An acyl carrier protein from Streptomycetaceae presents a binder with mixed chemistry. At this largely helical site, leucine, isoleucine, methionine and phenylalanine lie among acidic side chains, so a nanobody has to cover greasy surface without stranding charges away from water.

The target sequence: MTENTAVVDTAERARFVDAVRKGLSEVLNKDVSGADEGVRLFDELGLDSSSALELLITIEEILDVQFDAEDLEMTHFETVGSLADFVASEAGA

The starting nanobody: QLQLVESGGGLVQAGGSMRLSCAASRNVAIMDVGWHRQAPGKQRELVAKIELFDTDYADSVKGRFTISRDNTKNTVYLQMNSLKVEDTAVYYCAAHDHRTGTDYWGQGTQVTVSS

Predicted structure:
Amino acid sequence: MTENTAVVDTAERARFVDAVRKGLSEVLNKDVSGADEGVRLFDELGLDSSSALELLITIEEILDVQFDAEDLEMTHFETVGSLADFVASEAGA
Amino acid sequence: QLQLVESGGGLVQAGGSMRLSCAASRNVAIMDVGWHRQAPGKQRELVAKIELFDTDYADSVKGRFTISRDNTKNTVYLQMNSLKVEDTAVYYCAAHDHRTGTDYWGQGTQVTVSS
């Protein structure tokens, strides 16, 4: 499977969603591995600015990548799904 | 290695305004970046800090100072309004990299507020 472009199929996207869930579970110290993609990170899961930074770093470790977060915006942290989409785009780089 | 370079300091009259800039040599979007100051004979103190989505200020500057960030320019700003003689200090830009636990410091810029 080639990994050098931003083409993300359904199975590969699920991998990034699961990485976000795993990172959230570690950072929030509770099991959110079943969180729906539409679950809101701040309002529903209690993420804050400090834990959002920890989350990104934790996801980097899980995926063994380093993000260049130049384009990072608050809208990327809206839901599990939106963060997974951002992570997927950064990991393809 | 991250380099931080402060600019914008100088002499200003009390009640005046000044903007400091901290230019980073690379992206600092996911670092904590802040301003500290050290007046003669005093300990260095945190003035303002910007995290990913949150800001924090020393009580002595709340309502007068605003920290902001432009990630496309790798630059962090400190807007200082209603300046007081007590704000006279060397102002340092600092960044904390959560990936490595490393702290980086600039060389400082002098701000002098005259009465």

Nothing here is measured; every structure and outcome is a prediction. Numbering runs sequentially along each chain, with no antibody scheme.

At the start, the binder's I30 in CDR1 rests on target L53. In CDR2, L52 and F53 hydrogen bond through their backbones to target S49 and lean on target F77. In CDR3, H98 and R99 meet target I57. Each round makes one or more swaps in the working design, the best variant so far.

Round 1 tries F53I, which computes as negative for binding. The phenylalanine lies against target E73, M74 and F77, and the variant cannot be placed reliably. In this setting, the ring may be needed to steady the interface.

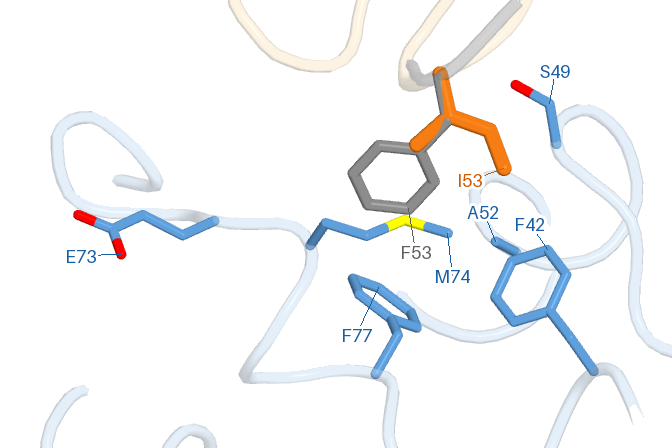
F53I overlaid on the earlier pose near target E73, M74 and F77, with the old side chain gray, the new one orange and target residues blue. Here and below, any dashes link polar atoms that lie close in one sampled model; the text counts only contacts that most of the models share.

The N27L/R99T variant of round 2 is expected to bind more weakly than the working design. Binder N27 only grazes target D68 and E70, while R99 forms a salt bridge with target E60. No dependable pose emerges. Losing the charge pair could matter, but either swap may be responsible.

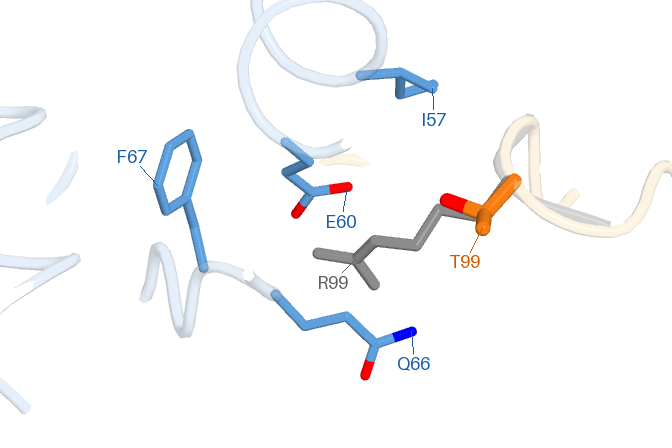
R99T overlaid on the earlier pose, near target I57 and E60.

In round 3, the predicted binding call for D32Y/F53V is a loss. Binder D32, which just brushes target L53, becomes much bulkier, while the ring against target M74 and F77 gives way to a small branched group. The complex is too uncertain to separate these effects.

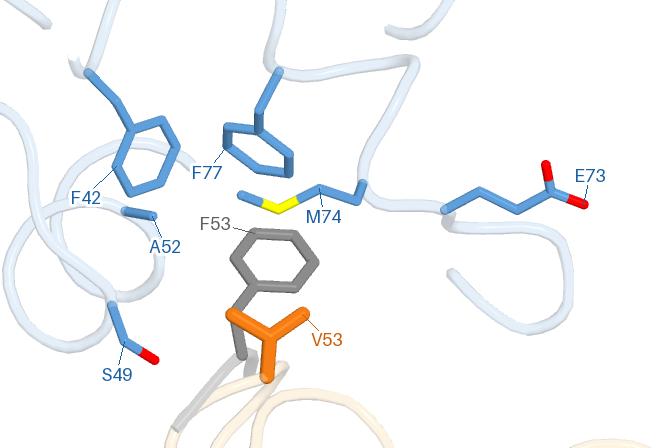
F53V overlaid on the earlier pose, near target M74 and F77.

Round 4 brings H98Y, and predicted affinity worsens. The histidine sits on target L53 and I57. A longer ring may fit poorly there, though the variant has no trustworthy pose to confirm it.

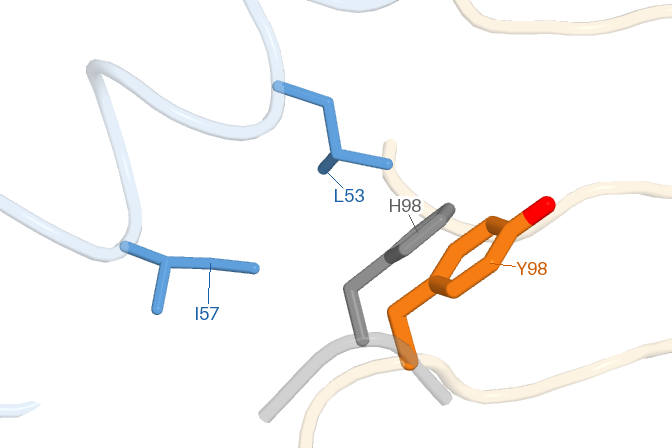
H98Y beside target L53 and I57.

Computed against the working design, R99N in round 5 is negative for binding. Arginine reaches both I57 and E60 on the target. The variant's placement is unresolved, but a short, neutral asparagine would plausibly replace neither the packing nor the salt bridge.

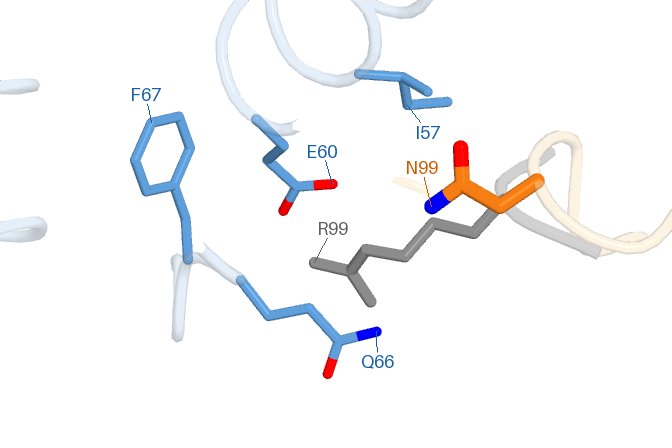
R99N overlaid on the earlier pose, near target I57 and E60.

Round 6's A29L variant is predicted to bind more strongly than the working design. Alanine hardly reaches target A69, whereas leucine settles against target L72, E73 and M74, probably burying more nonpolar surface. The pose shifts, and binder N27 gains hydrogen bonds with target A69 and E70. Binder L52 leaves target L72, and binder F53 leaves target E73. A29L is carried forward.

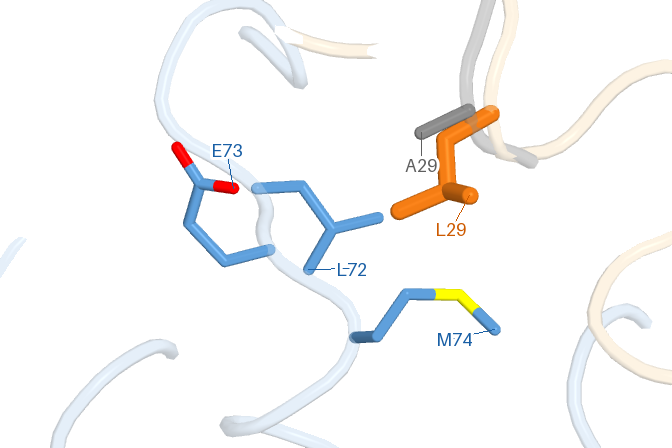
A29L near target L72, E73 and M74, with the old binder overlaid on the new pose.

For R26K/L52Y in round 7, the modelled binding call is a large loss. Binder R26 only skims target E70, while L52 nestles against target S49, L53 and F77. Crowding by tyrosine is a reasonable suspect, but the swaps come together and yield no reliable pose.

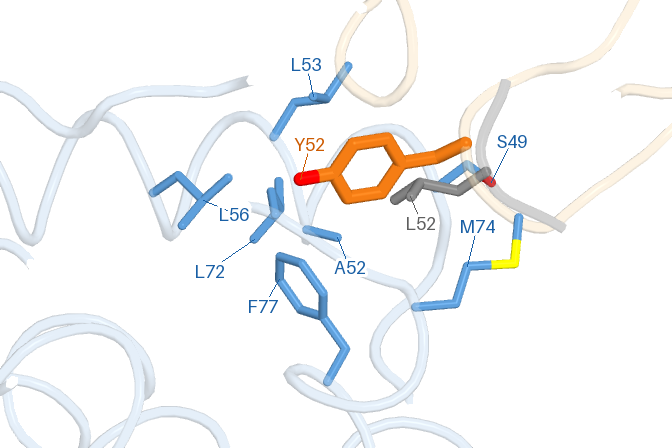
L52Y among target S49, L53 and F77.

Round 8 enters N27H/R99K, and predicted affinity falls sharply. Binder N27 now hydrogen bonds to the target backbone at A69, E70 and L72, and R99 bonds to the backbone of target F67 besides pairing with E60. Such bonds depend on geometry that even similar residues may miss, although this variant cannot be positioned with confidence.

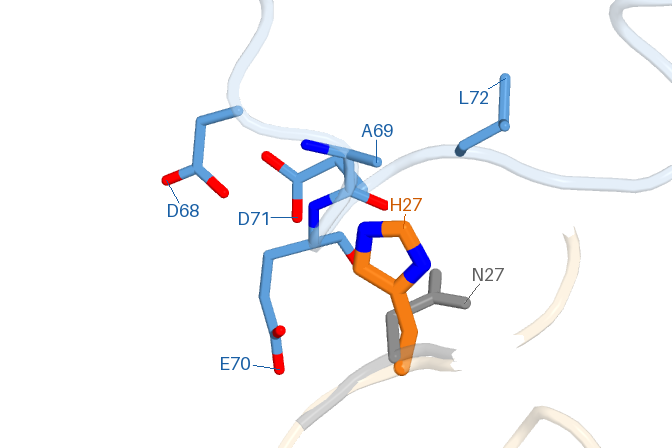
N27H overlaid on the earlier pose, near target A69, E70 and L72.

In round 9, E51L/R99Y computes as positive for binding. Binder L51 keeps the glutamate's backbone hydrogen bond to target S49 and its packing against S49 and L53, while removing a negative charge near an acidic protein. Binder Y99 stays on target I57 but gives up the bonds to E60 and F67.

Elsewhere, binder D54 gains a bond to the target S49 backbone as binder F53 loses its bond to that serine, and binder H98 takes over from L52 against target L53. Neither swap can be credited alone, and both join the working design.

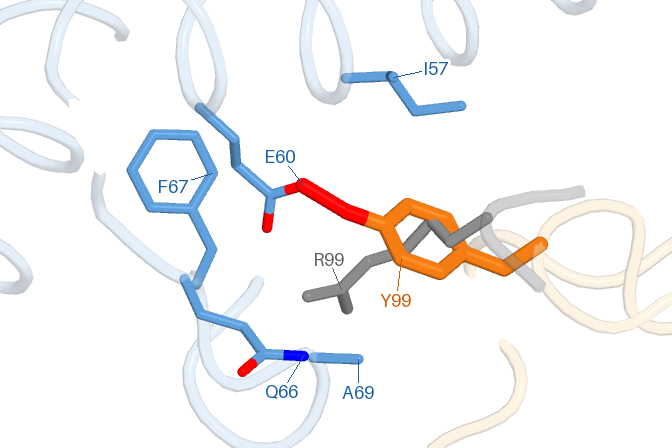
R99Y beside target I57, E60 and F67.

The I30M/L51Y variant of round 10 is expected to show weaker binding. Methionine trades target A69 for L56 and F77, while tyrosine adds a hydrogen bond to the target S49 backbone but leaves L53. Binder N27 also loses hydrogen bonds with target A69 and E70, which may outweigh the new contacts.

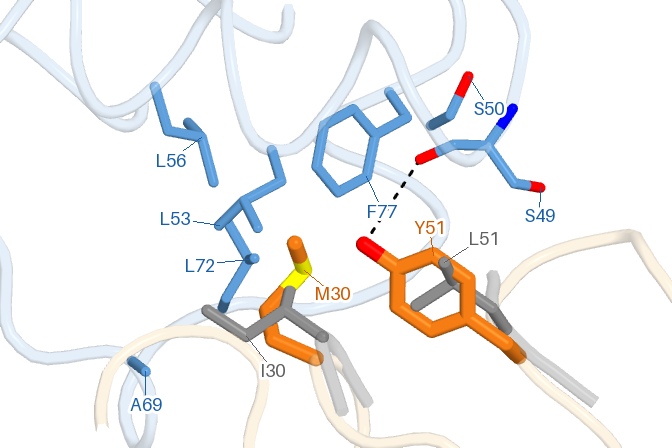
I30M/L51Y among target S49, L53, L56, A69 and F77.

The predicted binding call for round 11's N27W is a large loss, with no credible pose. Asparagine's small amide bonds to the target backbone at A69 and L72. A bulky indole probably cannot fit that space or reproduce those bonds.

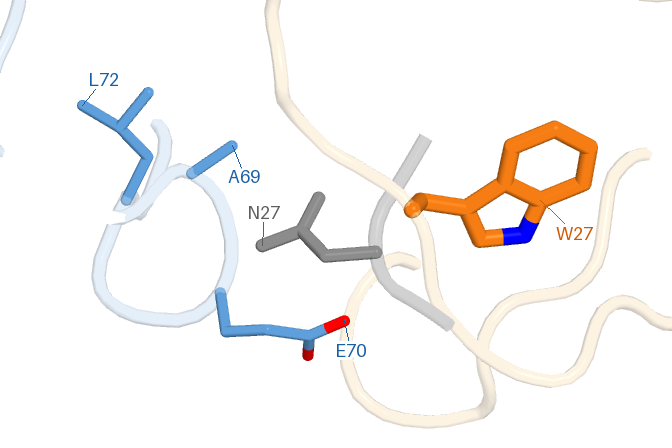
N27W overlaid on the earlier pose, near target A69, E70 and L72.

Round 12 logs L29Y/D54S, and modelled affinity worsens greatly. Binder L29 lies along target L72, E73 and M74, and D54 hydrogen bonds to target S49. Tyrosine may be too large or serine too short; the uncertain structure cannot settle which.

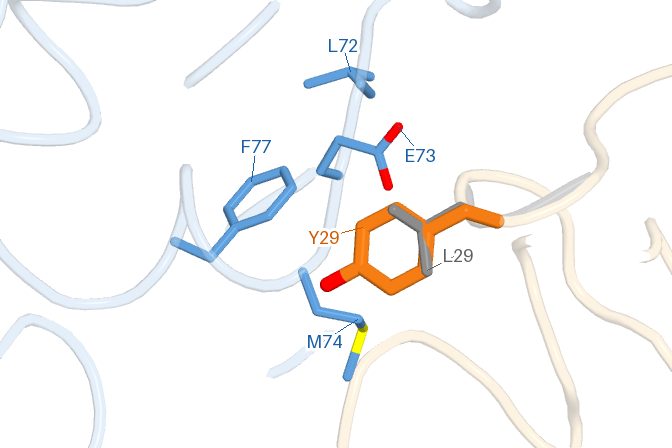
L29Y overlaid on the earlier pose, near target L72, E73 and M74.

Computed in round 13, I30L is negative for binding. Leucine keeps target L53 and L72 but exchanges A69 for L56, and binder D54 gains a backbone bond to target S49. Isoleucine branches closer to the backbone, which may help it keep hold of target A69.

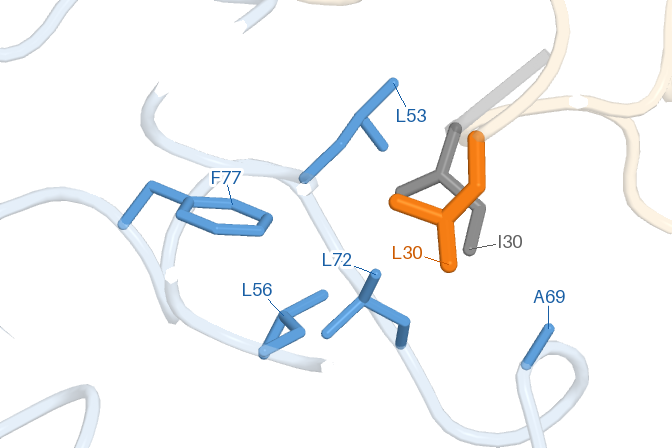
I30L among target L53, L56, A69 and L72.

Round 14's L29F variant is predicted to bind far more weakly, and it finds no convincing pose. Leucine now outranks both alanine and phenylalanine here, suggesting that the surface at target L72, E73 and M74 suits a medium aliphatic side chain.

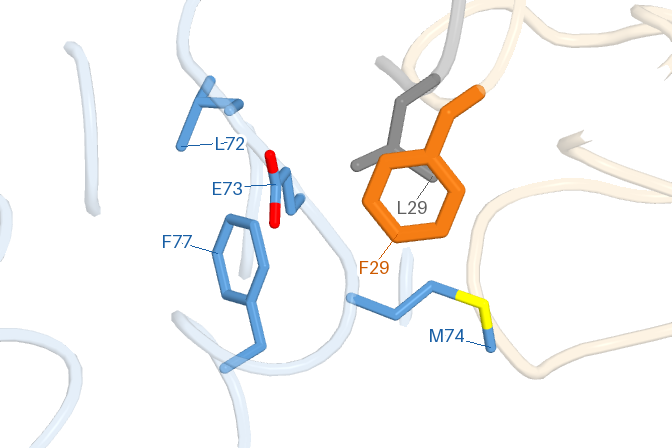
L29F beside target L72, E73 and M74.

For R26Y/I30M in round 15, the computed binding call is a large loss. Binder position 26 remains at the fringe of target E70, and methionine again reaches target L56 and F77 at the expense of A69. These contacts do not explain the size of the drop.

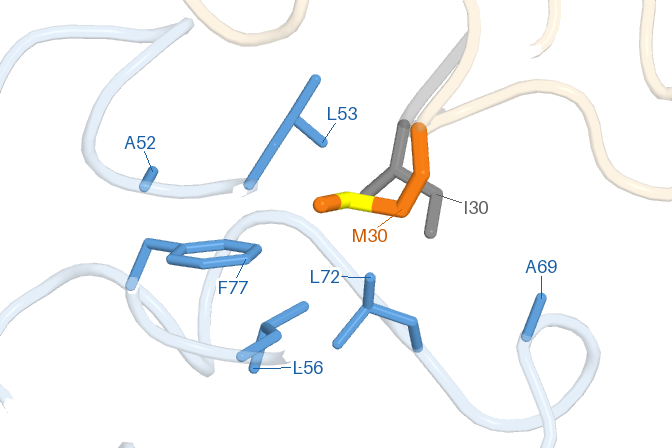
I30M among target L53, L56, A69 and F77.

Round 16 brings D54E/Y99R, and predicted affinity is roughly maintained. Glutamate still touches target S49 but loses the hydrogen bonds, while arginine trades packing on target I57 for the E60 salt bridge. The effects may cancel, or both may be small. The working design stays as it is.

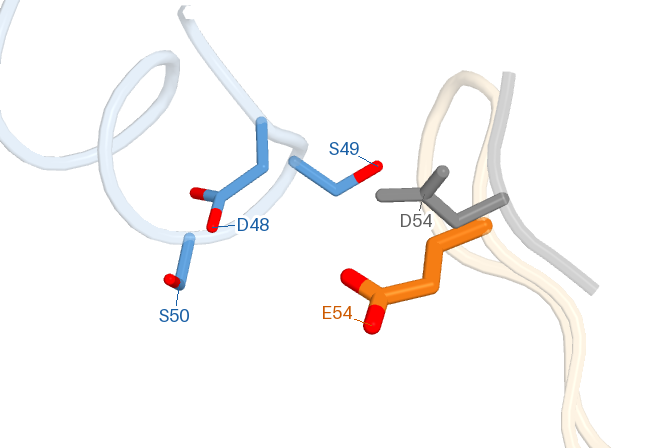
D54E beside target D48, S49 and S50.

In round 17, F53I computes as positive for binding. Isoleucine keeps the ring's contact with target F42 and releases M74 and F77, while binder I53 and D54 both gain backbone hydrogen bonds to target S49. This same swap loses in round 1. Perhaps, with binder L29 now covering target M74, the ring is dispensable and a smaller residue lets CDR2 settle onto the serine. The swap is kept.

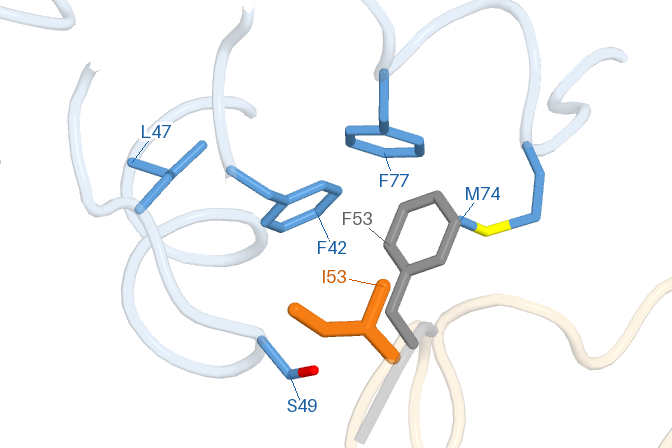
F53I among target F42, S49, M74 and F77.

The L29I/L51V variant of round 18 is expected to bind far more weakly than the working design. Isoleucine loses target L72, and valine keeps its backbone bond but stops packing against target S49 and L53. Binder L52 picks up target L53, apparently too little to compensate. Either swap, or both, may leave a gap.

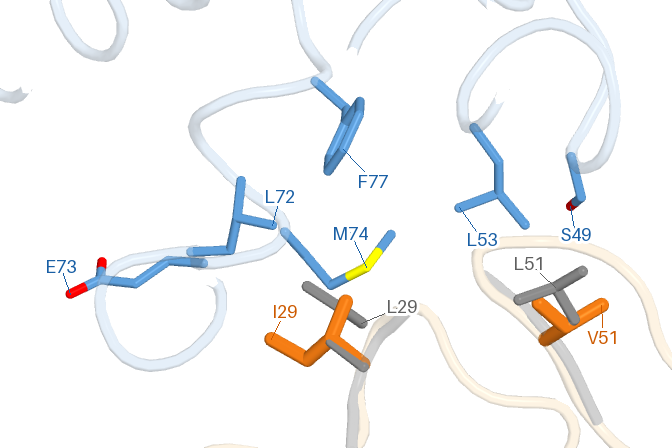
L29I/L51V near target S49, L53, L72 and M74.

The best design overall is the round 17 variant, carrying A29L/E51L/F53I/R99Y. It has a confidently modelled interface and ranks far above the start in predicted binding.

Its sequence: QLQLVESGGGLVQAGGSMRLSCAASRNVLIMDVGWHRQAPGKQRELVAKILLIDTDYADSVKGRFTISRDNTKNTVYLQMNSLKVEDTAVYYCAAHDHYTGTDYWGQGTQVTVSS

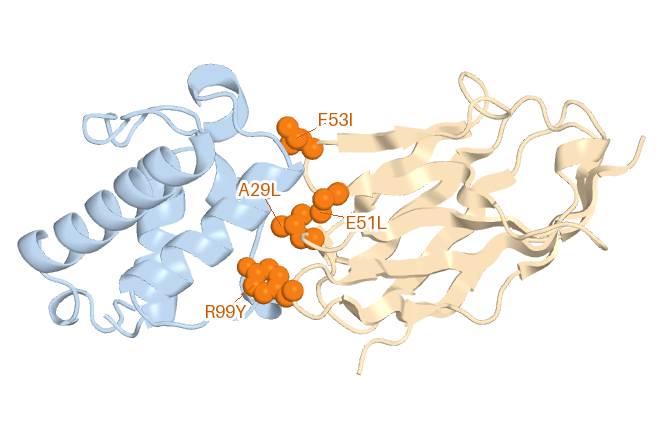
The whole final complex, with the target pale blue, the binder pale orange and side chains that differ from the start as orange spheres.

For this target, the predictions favor closely fitted nonpolar side chains flanked by hydrogen bonds. In CDR1, that means asparagine at 27 for the target backbone at A69, E70 and L72, leucine at 29 for target L72 through M74, and isoleucine at 30 to span target L53 and A69. In CDR2, the favored set is leucines at 51 and 52, isoleucine at 53 and aspartate at 54, gathered around target S49, though isoleucine beats phenylalanine only in the later background. In CDR3, histidine at 98 covers target L53, and position 99 appears to want a long side chain, either tyrosine for target I57 or arginine for target E60.

The predictions argue against bulky aromatics at binder positions 27 and 29, tyrosine at 98, a short polar residue at 99, and replacements at 30 that let go of target A69. They favor shape over added bulk, with each swap judged alongside the residues already in place.